# Side-chain substitutions in a minibinder against a probable nicotinate-nucleotide adenylyltransferase

The target is a probable nicotinate-nucleotide adenylyltransferase from a bacterium of the candidate phyla.

Target sequence: MKIGILGGGFDPVHIGHILPLMHLLNKNIIDRAIVVPCYRQPLKDDYSTPYGVRLEMALSAFRFIPEITVSDIESKLPLPSYTIYTLRELKKNHLKDNLYFIIGEDEAEQINLWHRFEDVQDYADFIIVRRYNHQKSINLKYFGNSIFADNPIIEISSTYLRELVKNKKPIMNFTPQSVIDIIQRENLYHA

The site has a basic side, formed by the target's helical Arg88, Lys91 and Lys92 and the loop residue Lys96. Its acidic side includes the helical Asp119 and Asp122 and the strand residue Asp125. Leu95, Tyr100 and Tyr123 offer nonpolar surface.

The binder has 63 residues in three helices and meets the site with the first and third.

Starting design: MDELREAAEELARRFRRLSRDPERIEEIARRFLERYEREELSDDEKLDAMRRLKRKMRRALRQ

Backbone model:
Amino acid sequence: MKIGILGGGFDPVHIGHILPLMHLLNKNIIDRAIVVPCYRQPLKDDYSTPYGVRLEMALSAFRFIPEITVSDIESKLPLPSYTIYTLRELKKNHLKDNLYFIIGEDEAEQINLWHRFEDVQDYADFIIVRRYNHQKSINLKYFGNSIFADNPIIEISSTYLRELVKNKKPIMNFTPQSVIDIIQRENLYHA
Amino acid sequence: MDELREAAEELARRFRRLSRDPERIEEIARRFLERYEREELSDDEKLDAMRRLKRKMRRALRQ
């Protein structure tokens, strides 16, 4: 099996997360995906939205896509939540599968900042998806056997959605209605 | 053994497609399976064995 692993804050999850995954599935680049909400981001401040709420939003967004599962594995691992340890634990349960860690071009440019980033390839190979219409330098020595996806560029970010909500603008169709319902129920993003 | 064999064979299928020398990839996989043929490994030991195998195959791609 080819299994894509998508990490992120998902604060909130949106079409910028969903549609690249669907592209990879539809092109048979991967057979399945595991979505892994970050418990704590080691290089940033903590998320303003509690982990349980971000997990619920992700679960609701992917609920009806049988090839995609959402995992709470990072909540069960020691802090800080470093990607290498998440991938090691996932690989242990997927020993015969080919794991592909899915990252954006922006993350690929900063891969050397990750804890033990050279060892990540012990457990997964990379799929680099397009997120911005921009020509940036990616260090190919780390990605020489990686997959560079030709997915449609979707310039939507969680920050953009949070700003729309803060300004009382609609976000329908940027994210599933079930996610919008959670945002409203929890009164998120108004500060 | 069956899980380790399946994992090594799947990895070799992927790396043969990437390699300029697929026979070298096959040889690496064959030696790996011979080394572990009669061993009972824990889940952590299987993971470590596969990590080492993948490193060998990745090095073979760079040649």

All structures and outcomes here are computed predictions, not measurements, and real binding may differ. Each candidate is built from the working design, the best so far, and compared with it.

## Glutamine in place of Ala7, Arg14 and Leu47

In the binder's first helix, Ala7 rests against the target's Leu95 and Lys96, while Arg14 lies along the target's Tyr100 and Asp125, forming a hydrogen bond and a salt bridge, respectively. Leu47, in the third helix, nestles among the target's Arg88, Lys91, Lys92 and Tyr123.

With glutamine at all three positions, the modelled interface deteriorates sharply, and the binder has no reliable placement. Lost charge and lost nonpolar packing could both contribute.

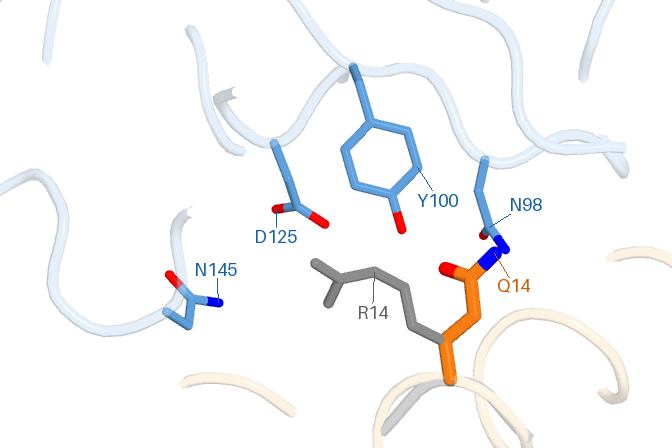
Glutamine in place of Arg14, overlaid on the earlier pose near the target's Tyr100 and Asp125, with the old side chain gray, the new one orange and target residues blue. The close-ups each come from a single predicted structure, whose polar contacts are dashed; the text goes by what most predictions agree on, which may be fewer bonds.

## Alanine in place of Arg14, isoleucine in place of Arg55, tyrosine in place of Leu61

Arg14 pairs with the target's Asp125. On the third helix, Arg55 forms salt bridges with the target's Asp119 and Asp122, and Leu61 only grazes its Asn145.

The modelled interface deteriorates severely, leaving the pose uncertain. Removing two positive charges from the acidic side is a plausible cause, though no substitution is isolated.

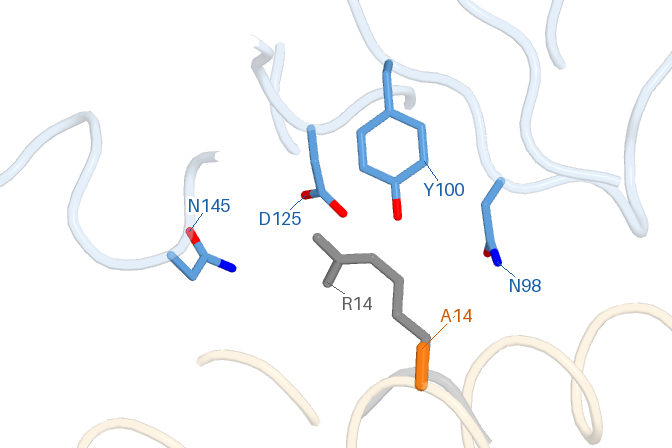
Alanine in place of Arg14, overlaid on the earlier pose near the target's Tyr100 and Asp125.

## Alanine in place of Glu3, isoleucine in place of Leu4, phenylalanine in place of Arg55

Early in the first helix, Glu3 leans on the target's Leu95 and Leu4 brushes it. Arg55 bridges the target's Asp119 and Asp122.

Here the modelled interface deteriorates greatly, and no dependable arrangement emerges. Phenylalanine cannot pair with carboxylates, which may explain the result, but the changes beside Leu95 could also matter.

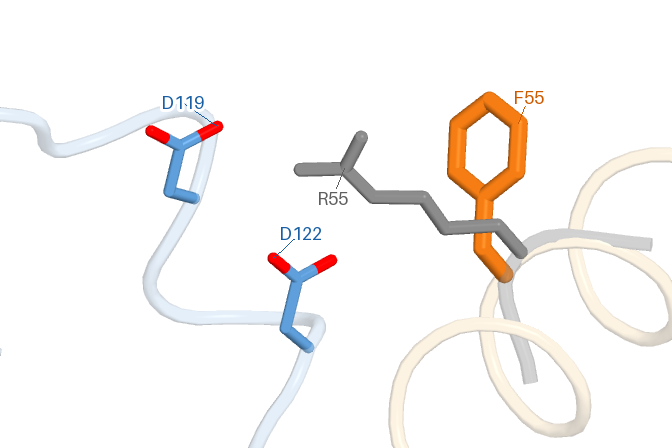
Phenylalanine in place of Arg55, overlaid on the earlier pose near the target's Asp119 and Asp122.

## Threonine in place of Leu11, lysine in place of Arg14 and Arg55

Leu11, in the first helix, has no persistent target contact. Arg14 engages the target's Tyr100 and Asp125, and Arg55 its Asp119 and Asp122.

The modelled interface deteriorates, although the binder keeps a defined pose. Lys14 retains the Asp125 salt bridge without touching Tyr100, Lys55 reaches only Asp122, and the binder's Lys54 stops packing against the target's Gln121. Positive charge seems to preserve the docking, but lysine's amine spans fewer partners than arginine's broad guanidinium group. Thr11 also stays off the target and might affect the binder's own packing.

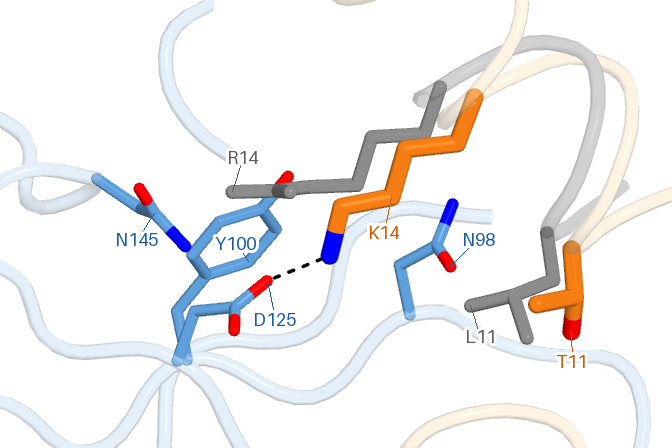
Lysine in place of Arg14 and threonine in place of Leu11, with the target's Tyr100 and Asp125.

## Aspartate in place of Arg51

Arg51, midway along the third helix, lies against the target's Asp122 and Tyr123.

This substitution alone makes the modelled interface deteriorate drastically, with no trustworthy pose. A carboxylate here is probably repelled by Asp122 and its acidic neighbours.

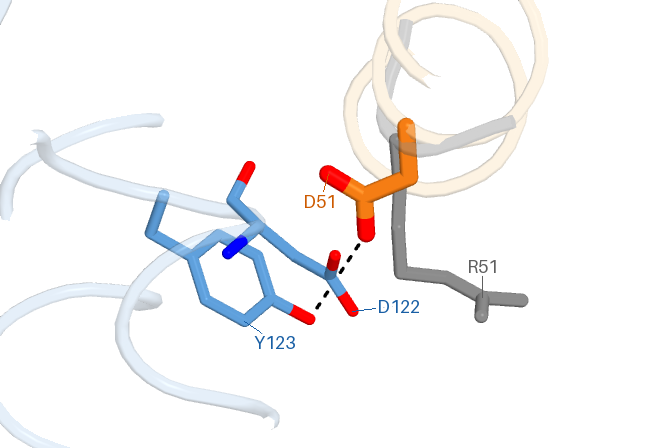
Aspartate in place of Arg51, with the target's Asp122 and Tyr123.

## Alanine in place of Leu33

Leu33 belongs to the second helix and makes no lasting contact with the target.

The modelled interface is essentially unchanged, so the starting sequence remains the working design. Ala33 is likewise clear of the target, which probably explains the indifference.

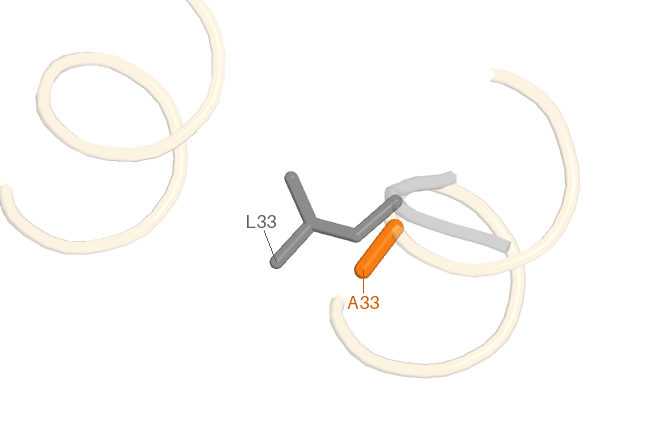
Alanine in place of Leu33, with no target residue near enough to draw.

## Valine in place of Arg14

This candidate changes only the arginine that reaches the target's Tyr100 and Asp125.

The modelled interface deteriorates steeply, and the binder's position becomes unclear. Valine is short, uncharged and poorly suited to helices, so it likely cannot stand in for a long side chain pairing with aspartate.

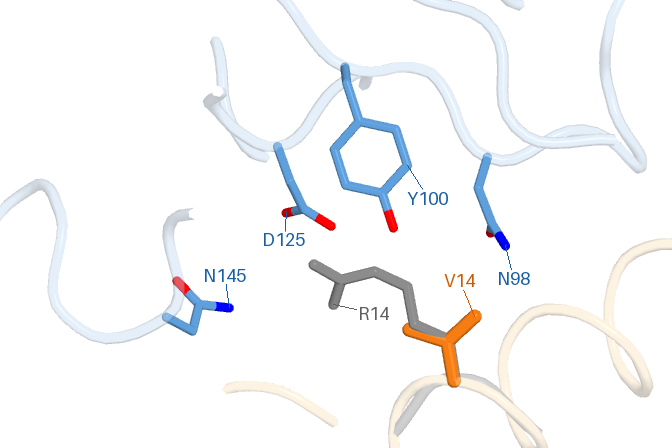
Valine in place of Arg14, overlaid on the earlier pose near the target's Tyr100 and Asp125.

## Tyrosine in place of Arg51

Arg51 runs alongside the target's Asp122 and Tyr123.

With tyrosine there, the modelled interface deteriorates heavily and no pose is convincing. The rigid ring may not fit where flexible arginine can bend away, though no contacts are available to confirm this.

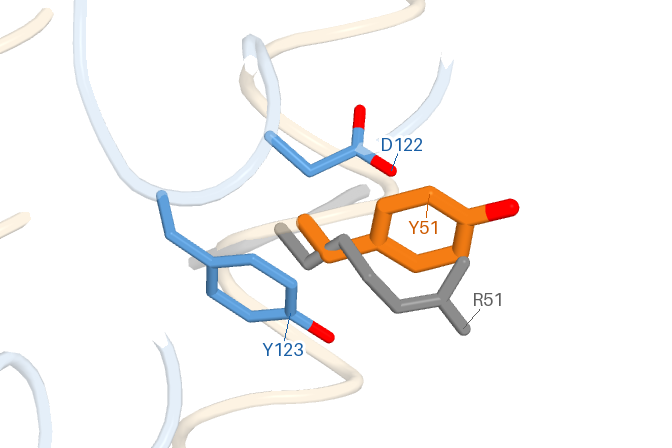
Tyrosine in place of Arg51, with the target's Asp122 and Tyr123.

## Alanine in place of Leu47

Leu47 sits between the target's Tyr123 ring and the hydrocarbon stems of its Arg88, Lys91 and Lys92.

The modelled interface deteriorates by a wide margin, and the docking is unresolved. A methyl group is probably too small to fill this hollow, which is greasy despite its charged rim.

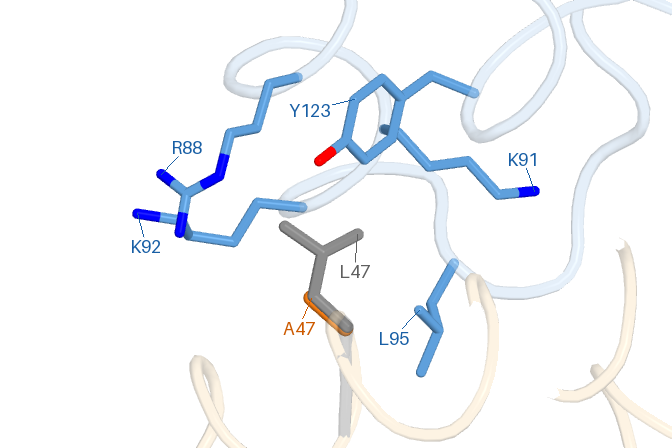
Alanine in place of Leu47, overlaid on the earlier pose near the target's Arg88, Lys91, Lys92 and Tyr123.

## Lysine in place of Glu3, histidine in place of Arg14, phenylalanine in place of Leu47

Glu3 touches the target's Leu95, Arg14 its Tyr100 and Asp125, and Leu47 the hollow beside its Tyr123.

Again the modelled interface deteriorates sharply, without a reliable pose. Histidine is shorter than arginine and mostly neutral, which might suffice as a cause. Phenylalanine could also crowd the hollow, and Lys3 adds positive charge near the basic side.

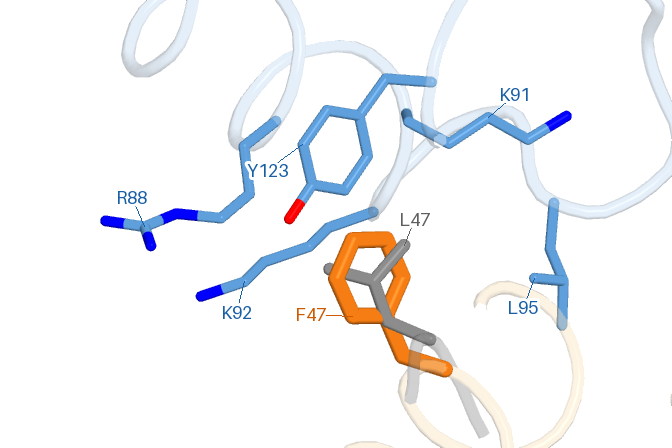
Phenylalanine in place of Leu47, with the target's Arg88, Lys91, Lys92, Leu95 and Tyr123.

## Threonine in place of Arg14, leucine in place of Lys46 and Met50

Arg14 holds the target's Asp125 and Tyr100, while Lys46 and Met50, a turn apart on the third helix, cover its Leu95.

The modelled interface deteriorates greatly, and the binder finds no settled position. Losing the charge at position 14 may be enough, so this says little about the two leucines.

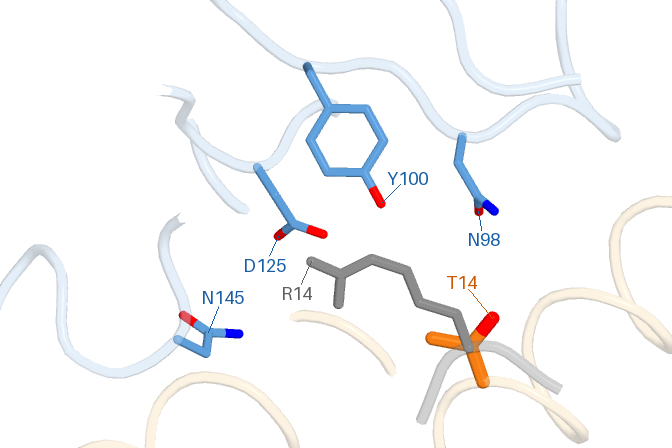
Threonine in place of Arg14, overlaid on the earlier pose near the target's Tyr100 and Asp125.

## Glutamine in place of Arg14

Glutamine now appears on its own at the position facing the target's Tyr100 and Asp125.

Once more the modelled interface deteriorates severely, with an uncertain pose. Glutamine can form hydrogen bonds but not a salt bridge, so polarity alone seems insufficient. Of the replacements tried here, only lysine has kept a defined pose, which points to positive charge.

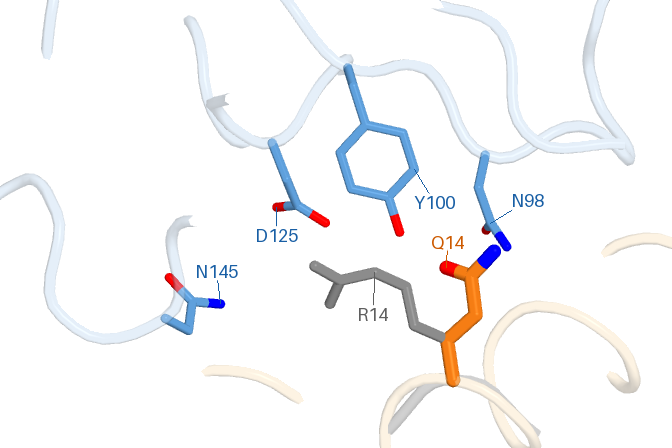
Glutamine alone in place of Arg14, overlaid on the earlier pose near the target's Tyr100 and Asp125.

## Serine in place of Glu10, glutamine in place of Glu26, valine in place of Leu47

Glu10, in the first helix, hydrogen-bonds to the target's Asn98. Glu26, in the second, has no steady partner on the target, and Leu47 occupies the hollow beside the target's Tyr123.

The modelled interface improves, and this candidate becomes the working design, carrying all three substitutions forward. Ser10 hydrogen-bonds to the backbone of the target's Lys96, Gln26 stays away, and Val47 touches the same four residues as leucine did. Valine may supply the bulk that alanine lacks in a more compact shape, but no single substitution can be credited.

The binder's Arg14 also loses its contacts with Tyr100, suggesting that Asp125 is its more important partner.

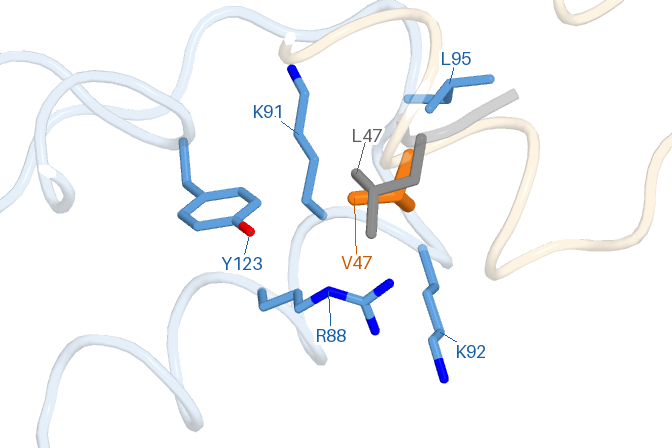
Valine in place of Leu47, with the target's Arg88, Lys91, Lys92, Leu95 and Tyr123.

## Alanine in place of Arg51

In the new working design, Arg51 lies against the target's Asp122 and Tyr123 and forms a salt bridge with Asp122. It also comes close to the target's similarly charged Arg116.

The modelled interface improves, and alanine joins the working design. Ala51 touches only Tyr123, giving up both the salt bridge and the approach to Arg116. Relief of repulsion is unlikely to be the whole reason, since aspartate and tyrosine also remove the positive charge. A small, neutral side chain probably fits best, although those two were tried before the Ser10, Gln26 and Val47 changes.

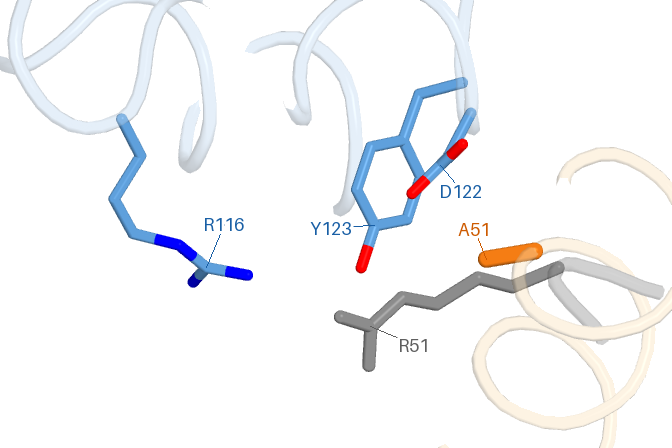
Alanine in place of Arg51, with the target's Arg116, Asp122 and Tyr123.

## Glutamine in place of Phe32, alanine in place of Leu33, glycine in place of Arg38

Phe32 and Leu33 lie in the second helix and Arg38 in the following loop, none in regular contact with the target.

The modelled interface holds about level, and these substitutions are not kept. The new residues also stay off the target. The binder's Glu6 gains packing against the target's Lys96, with no evident benefit.

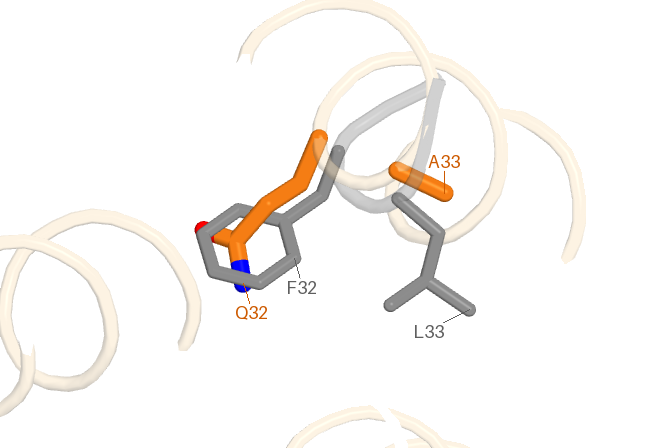
Glutamine in place of Phe32 and alanine in place of Leu33, with no target residue near enough to draw.

## The final design

The best design overall has serine in place of Glu10, glutamine in place of Glu26, valine in place of Leu47 and alanine in place of Arg51. Its modelled interface improves greatly on the starting one and is predicted with confidence.

Final sequence: MDELREAAESLARRFRRLSRDPERIQEIARRFLERYEREELSDDEKVDAMARLKRKMRRALRQ

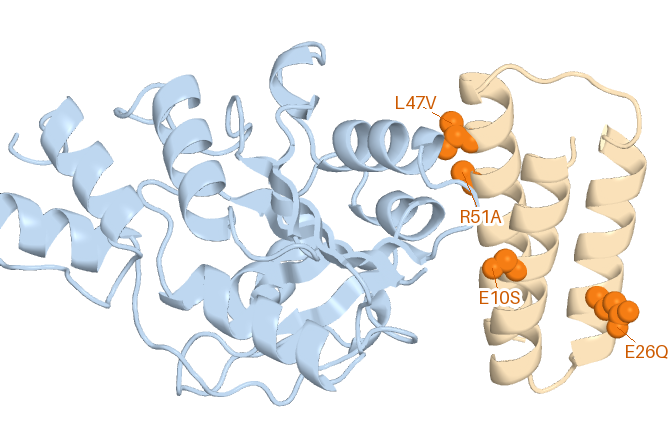
The whole final complex, with the target pale blue, the binder pale orange and the side chains that differ from the start as orange spheres.

## What this target wants from a binder

The predictions favor a nonpolar centre flanked by complementary charges. Binder position 47 suits a medium aliphatic side chain, valine in the best design, against the target's Tyr123, Leu95 and nearby basic side chains. Position 51 suits alanine against Tyr123. The binder's Glu3, Ala7, Lys46 and Met50 surround Leu95, though none is tested alone.

On the acidic side, the clearest preference is a positive charge at binder position 14, probably best as arginine, facing the target's Asp125. The binder's Lys54 shares that partner, Arg55 pairs with Asp119 and Asp122, and Arg58 with Asp122, while Lys54 and Arg58 also hydrogen-bond to the target's Gln121. On the basic side, the binder's Asp44 pairs with the target's Arg88 and Lys92, Asp48 with Arg88, and Glu6 with Lys96.

The predictions disfavor neutral residues at position 14, alanine at 47, and aspartate or tyrosine at 51. Hydrophobic residues at 55 also look unfavorable, though they appear only alongside other substitutions. Changes at 32, 33 and 38, away from the target, make little predicted difference.